The target is a bacterial type I restriction modification DNA specificity domain-containing protein, possibly a single domain of it.

Target sequence: MTLGDIAKFTYGYTDKAKTSGTARFIRITDIGDNGCLKQEDPKYVDLSEDSMKYQLHQGDLVMARTGATFGKTLYVPNDEPAVYASFLIKISLDNDVILNRYYWHFSKSTLYWEQANKLVSAGGQPQFNSNALCRVSVPVPSIEEQEVIISILDRFDALCNDLTSGLPAEIEARNKQYAYYRDKLLTFKEVLSA

Starting minibinder sequence: MSLIEKIKEIRQRIKQKQAKLAEMEENGGGSWEDFVDLIYEILDDWEELQKLTKKLLKENKKKHKKKHKKGGKDDKDDDD

Computed backbone of the complex, before any changes:
């Protein structure tokens, strides 16, 4: 299925980022390499009648449509007040068909990035807008199979995120295991034929 | 068994299960469920390894602090 068949896209809120405010203002630079929200250098915006329309909740998906982080997708970690900025696209999935957490793992996959790199505009500043995003092909197994995949990959992701262990070779091995099983589970023929 | 020996044993178990998984994929044998069950076993081992690694690092920190604390003014007879 293409993402255009199963999703709606909305661009974010335009305002100046502040060093304090009533909501976290999530910008393209706040998405880490692993698709998690960076804790460093947080910026804020005040919740208002206008900015509330762009409020995020736990499990929401936002993707950077330009810049060095283009194509990276954040899974919103909690319900703390947050608003997404204009260079982000909110991806609203049909959750009867595809789960947000499953899509987030897919968005880190080789299968996703091979497509994103072909679809992004050429030039100095990459542009990965909603028209390009609509053309991304997503493997969509049954919801039950998506839940199994999420269960496995969330546990590997948690192992990868435990950097406080301090064993570099072990941390590298955890990341390789996550990437290997992510790509295998997303392309398993039984999953695709279900 | 020492903490290091336990860690080595778990790493070996993971290697053995990864080899079994690779053989299952190459031979085209096994169902989705067989594949998933083996992955869950590998996950269990990785999570146990994480716990033991944290414990090992904690023990090494304590040993390093004792050695550093004794560095310039070590008194081996001060164990009273």
């Amino acid at each position: 299925m293409t993402l255009g068949d199963i999703a709606k896209f909305t661009y974010g809120y335009t305002d100046k980022a502040k060093t304090s405010g009533t909501a976290r203002f999530i910008r393209i630079t706040d998405i880490g390499d692993n698709g998690c929200l960076k804790q460093e250098d947080p910026k804020y915006v005040d919740l208002s009648e206008d900015s509330m329309k762009y409020q995020l909740h736990q499990g929401d998906l936002v993707m950077a449509r330009t810049g060095a982080t283009f194509g990276k997708t954040l899974y919103v970690p909690n319900d703390e007040p947050a608003v997404y900025a204009s260079f982000l696209i909110k991806i609203s999935l049909d959750n009867d068909v595809i789960l947000n957490r499953y899509y987030w793992h897919f968005s880190k996959s080789t299968l996703y990035w091979e497509q994103a790199n072909k679809l992004v505009s050429a030039g100095g500043q990459p542009q990965f807008n909603s028209n390009a995003l609509c053309r991304v092909s997503v493997p969509v197994p049954s919801i039950e199979e998506q839940e199994v995949i999420i269960s496995i990959l969330d546990r590997f992701d948690a192992l990868c995120n435990d950097l406080t262990s301090g064993l570099p070779a072990e941390i590298e091995a955890r990341n390789k295991q996550y990437a290997y099983y992510r790509d295998k589970l997303l392309t398993f023929k039984e999953v695709l034929s279900a | 068994m020492s903490l290091i020996e336990k860690i080595k044993e778990i790493r070996q178990r993971i290697k053995q299960k990864q080899a079994k998984l690779a053989e299952m994929e190459e031979n085209g044998g096994g169902s989705w469920e067989d594949f998933v069950d083996l992955i869950y076993e590998i996950l269990d081992d990785w999570e146990e390894l994480q716990k033991l690694t944290k414990k090992l690092l904690k023990e090494n920190k304590k040993k390093h602090k004792k050695k550093h604390k004794k560095g310039g003014k070590d008194d081996k007879d001060d164990d009273d």

All structures here are computed, and every verdict on whether binding rises, falls or holds steady is a prediction rather than a measurement.

The first candidate puts phenylalanine in place of Leu57, in the binder's second helix, and predicted affinity is essentially unchanged. Leucine only grazes the target from Thr164 to Leu167. The larger ring rests against Ser165, Gly166 and Leu167, but the binder's Thr53 loses its hydrogen bond to target Glu170, so gain and loss may cancel. The starting design remains the parent sequence, the best so far and the basis for the next swap.

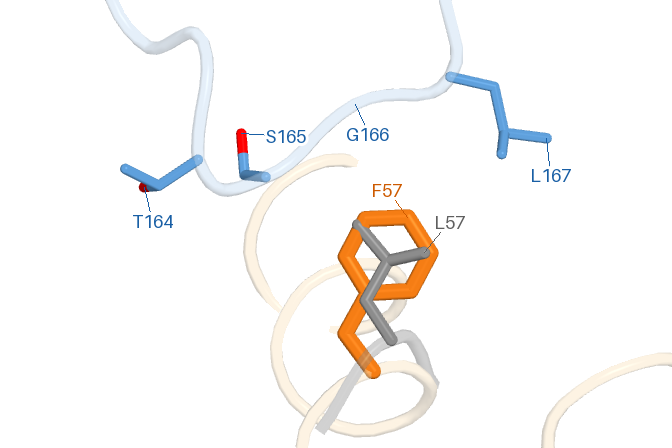
Phenylalanine (orange) in place of Leu57 (gray), with target residues Thr164 to Leu167 in blue. Dashes in these pictures mark polar contacts in a single prediction; the text follows the consensus of the predictions, so the two can differ.

Alanine in place of Asp44, also in the second helix, scores level with the parent sequence. Aspartate forms a salt bridge with target Arg155, whereas alanine makes no lasting contact. The bridge appears dispensable, perhaps because the binder's Glu47 pairs with the same arginine. Asp44 stays.

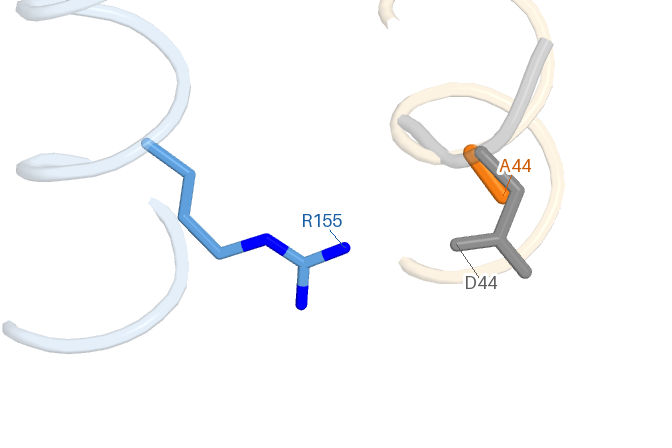
Alanine in place of Asp44, beside target Arg155.

Arginine in place of Thr53, further along that helix, is predicted to improve binding. Threonine offers target Glu170 a hydrogen bond; arginine lies against the glutamate and forms a salt bridge with it, although the binder's Leu49 gives up its own contact there. A long, positively charged side chain plausibly suits this acidic residue better than a short, neutral one. This candidate becomes the parent sequence.

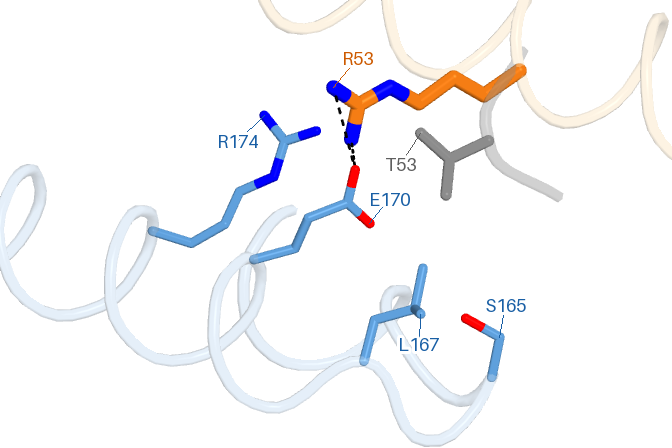
Arginine in place of Thr53, with target Ser165, Leu167, Glu170 and Arg174.

With aspartate in place of Phe35, early in the second helix, predicted affinity holds steady. The ring contacts target Lys184, Leu185 and Phe188, and aspartate keeps only Phe188. Elsewhere, the binder's Leu21 replaces Glu25 in nestling against Lys184, and its Tyr40 gains a hydrogen bond to target Ser151. These shifts may compensate, but they do not clearly explain why a charge is tolerated beside nonpolar residues. Phe35 is retained.

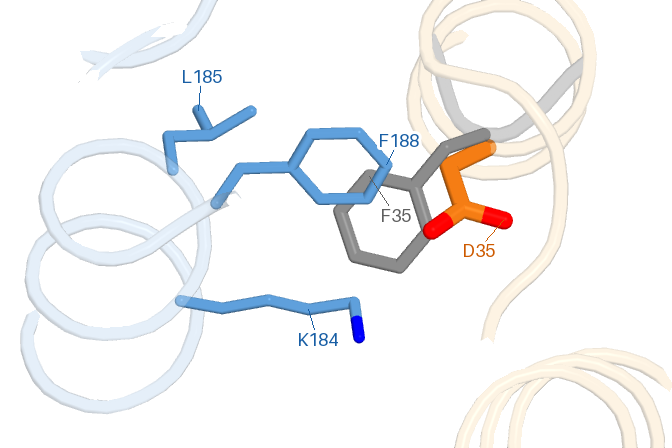
Aspartate in place of Phe35, with target Lys184, Leu185 and Phe188.

Next comes lysine in place of the binder's Arg53, which scores about the same as the parent sequence. Lysine preserves the salt bridge to target Glu170 without arginine's close packing, and the binder's Trp32 and Gln50 lose some packing too. Positive charge therefore seems to matter more at position 53 than the exact shape carrying it. Arginine is carried forward.

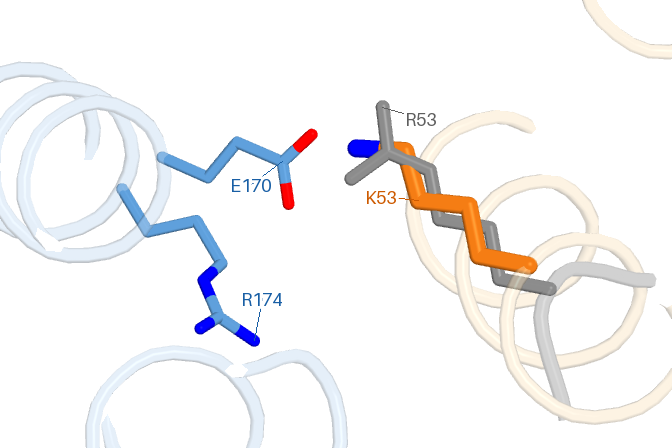
Lysine in place of Arg53, near target Glu170 and Arg174.

Asparagine in place of the binder's Asp44 is predicted to leave binding much as it is. The neutral amide turns the salt bridge with target Arg155 into a hydrogen bond, while the binder's Ile42 picks up target Tyr181. As with alanine, the charge at position 44 looks optional. The parent sequence stands.

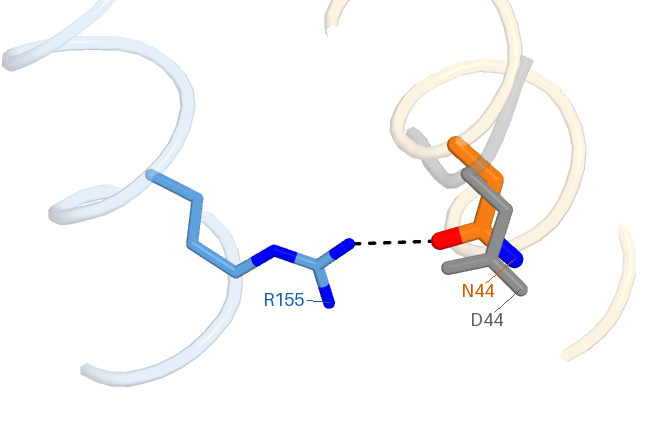
Asparagine in place of Asp44, beside target Arg155.

One helical turn along, isoleucine in place of Glu47 is predicted to impair binding severely. Glutamate forms a salt bridge with target Arg155 and lays its side chain against Leu159. Isoleucine, shorter and uncharged, hardly reaches either. New contacts from the binder's Tyr40 to target Ser151 and from Ile42 to Tyr181 do not rescue the candidate. Of the two acids facing Arg155, Glu47 appears the more important, and it is kept.

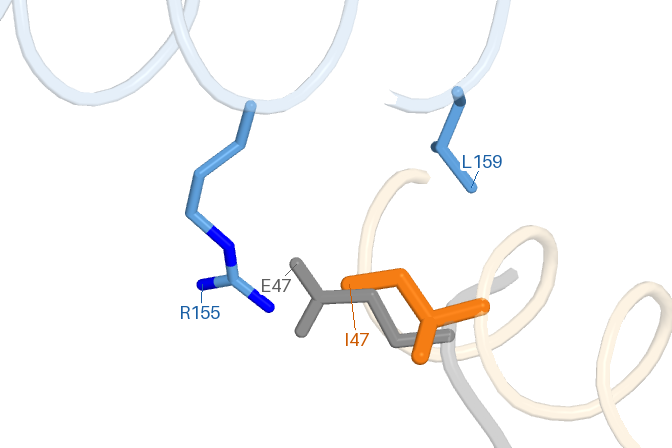
Isoleucine in place of Glu47, with target Arg155 and Leu159.

A candidate with alanine in place of Gln50, in the second helix, scores on a par with the parent sequence. Glutamine touches target Leu159 and Asp162 and hydrogen bonds to the latter; alanine only brushes the surface. Meanwhile, the binder's Arg53 settles against target Ser165, Gly166 and Leu167, which may offset the loss. The swap is not adopted.

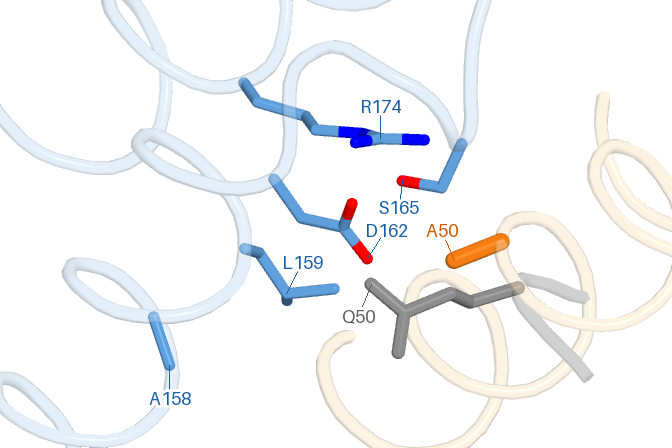
Alanine in place of Gln50, with target Ala158, Leu159, Asp162, Ser165 and Arg174.

In the loop between the binder's helices, methionine in place of Gly30 makes no appreciable difference to predicted affinity. Both residues merely skim target Phe188, and the binder's Trp32 loses contact with target Glu145. The added nonpolar side chain seems to find little to hold, and glycine remains.

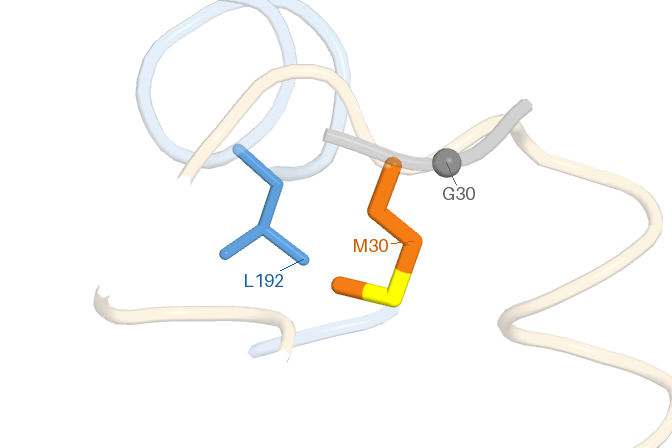
Methionine in place of Gly30, near target Leu192.

Methionine in place of Leu21, in the binder's first helix, also yields a similar predicted affinity. Each leans on target Tyr181, suggesting that either of these similarly sized nonpolar side chains can cover the aromatic ring. The parent sequence keeps leucine.

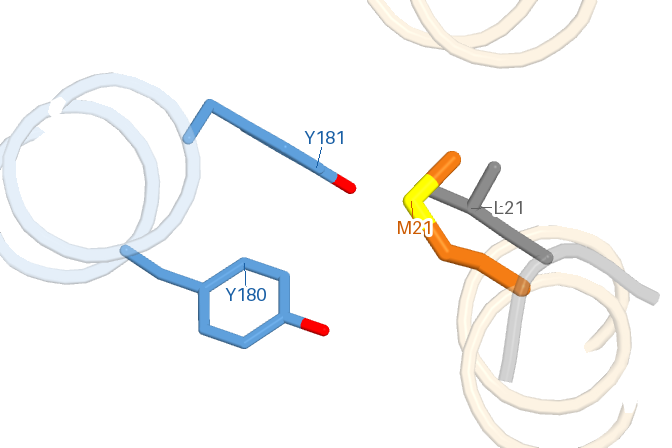
Methionine in place of Leu21, with target Tyr180 and Tyr181.

Isoleucine in place of Trp32, near the start of the second helix, scores far below the parent sequence. The broad indole ring spans target Glu145, Val148, Ile149, Leu185 and Phe188, a mostly nonpolar patch shared between helices. Isoleucine reaches only Phe188 and Leu192. The binder's Phe35 also loses target Leu185, and its Val36 loses Val148. Being hydrophobic is apparently not enough here: tryptophan's size probably fills the patch and helps seat its neighbors. Trp32 stays.

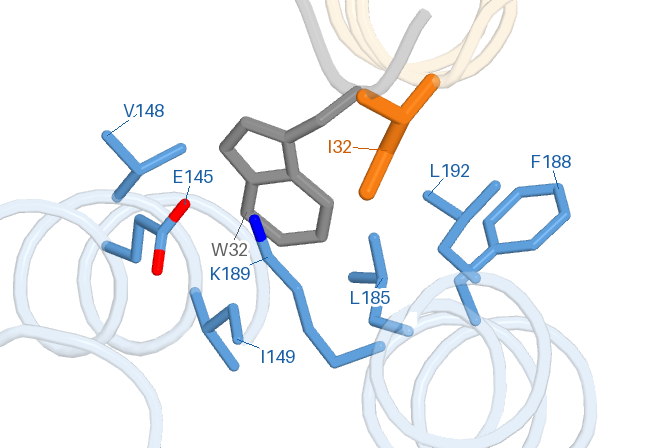
Isoleucine in place of Trp32, with target Glu145, Val148, Ile149, Leu185, Phe188, Lys189 and Leu192.

With valine in place of Leu43, midway along the second helix, predicted affinity is higher. Leucine contacts target Ile152, Arg155 and Phe156, and valine keeps only Arg155 and Phe156. The gains lie elsewhere: the binder's Gln18 hydrogen bonds to target Tyr181, Ile42 meets the same tyrosine, and Tyr40 reaches target Val148, although the binder's Glu25 loses its hydrogen bond to Tyr180. The smaller side chain may let the helices settle more favorably against the target. This candidate, carrying both Val43 and Arg53, becomes the parent sequence.

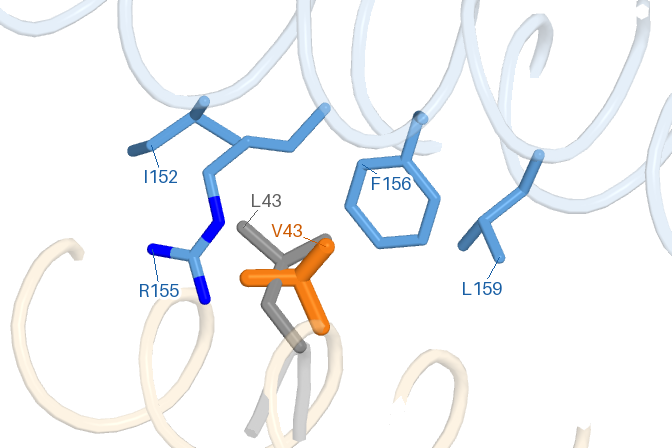
Valine in place of Leu43, with target Ile152, Arg155, Phe156 and Leu159.

Glutamate in place of Asp34, early in the second helix, leaves predicted binding about where it is. Neither acid engages the target consistently, and a new contact between the binder's Leu57 and target Ser165 brings no evident benefit. Aspartate is retained.

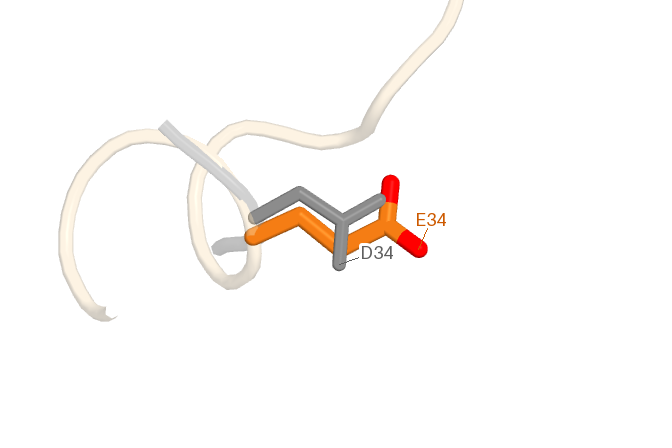
Glutamate in place of Asp34, with no target residue close enough to show.

For tryptophan in place of the binder's Glu47, predicted affinity is far lower. Tryptophan presses against target Arg155, Ala158, Leu159 and Asp162 and hydrogen bonds to the backbone of Arg155, but the salt bridge is gone. The binder's Tyr40 and Trp46 gain contacts, while its Gln18 loses hydrogen bonds to target Gln177 and Tyr181, and its Ile39 parts from Ile152. Bulk may disturb the fit, but isoleucine and tryptophan both lack the negative charge, which makes that the likelier common cause. Glu47 stays.

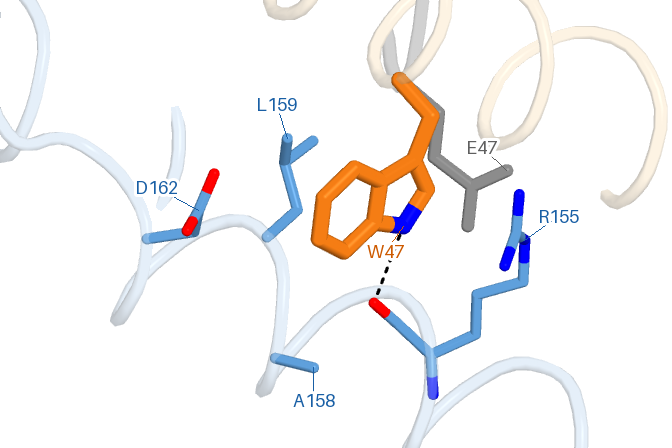
Tryptophan in place of Glu47, with target Arg155, Ala158, Leu159 and Asp162.

Alanine in place of Glu59, late in the second helix, scores neither clearly above nor below the parent sequence. Neither residue holds a persistent contact with the target, so the position probably lies outside the interface. The swap is not kept.

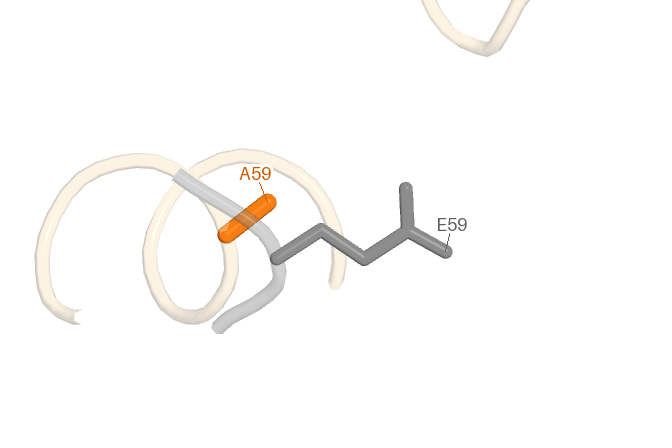
Alanine in place of Glu59, with no target residue near enough to show.

The best design overall has valine in place of Leu43 and arginine in place of Thr53. It scores far above the starting design, and its interface is predicted with confidence.

Final sequence: MSLIEKIKEIRQRIKQKQAKLAEMEENGGGSWEDFVDLIYEIVDDWEELQKLRKKLLKENKKKHKKKHKKGGKDDKDDDD

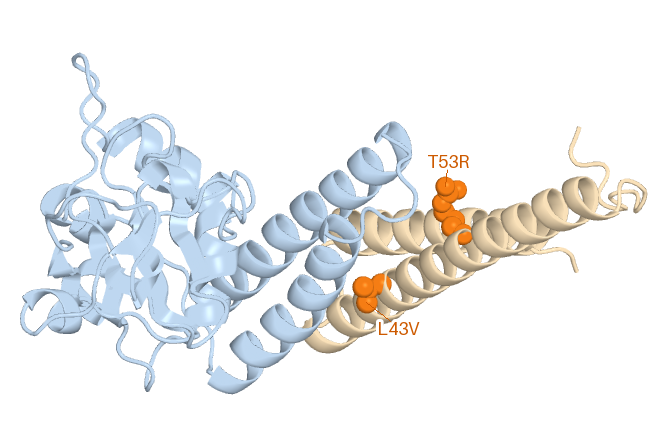
The final complex, with the target in pale blue, the binder in pale orange and the changed side chains, Val43 and Arg53, as orange spheres.

Against this target, the predictions favor a large aromatic side chain at binder position 32, covering the patch around target Ile149, Leu185 and Phe188, and glutamate at 47, pairing with Arg155 while touching Leu159. They prefer compact valine to leucine at 43, beside target Phe156. At 53 they favor a long, positive side chain facing target Glu170, although the final model shows only packing there, without the salt bridge.

Other modelled contacts complete the interface, but their importance is untested. Binder Val36, Ile39, Tyr40, Ile42 and Trp46 line the target's helices, Gln18 hydrogen bonds to Gln177 and Tyr181, and Arg11, Glu25 and Lys54 pair with target Glu170, Lys184 and Asp162, respectively. Binder positions 21, 30, 34, 35, 44, 50, 57 and 59 tolerate the individual swaps tried, with no predicted gain. The predictions argue against shrinking Trp32 or trading Glu47 for a nonpolar residue, even one that touches more of the target.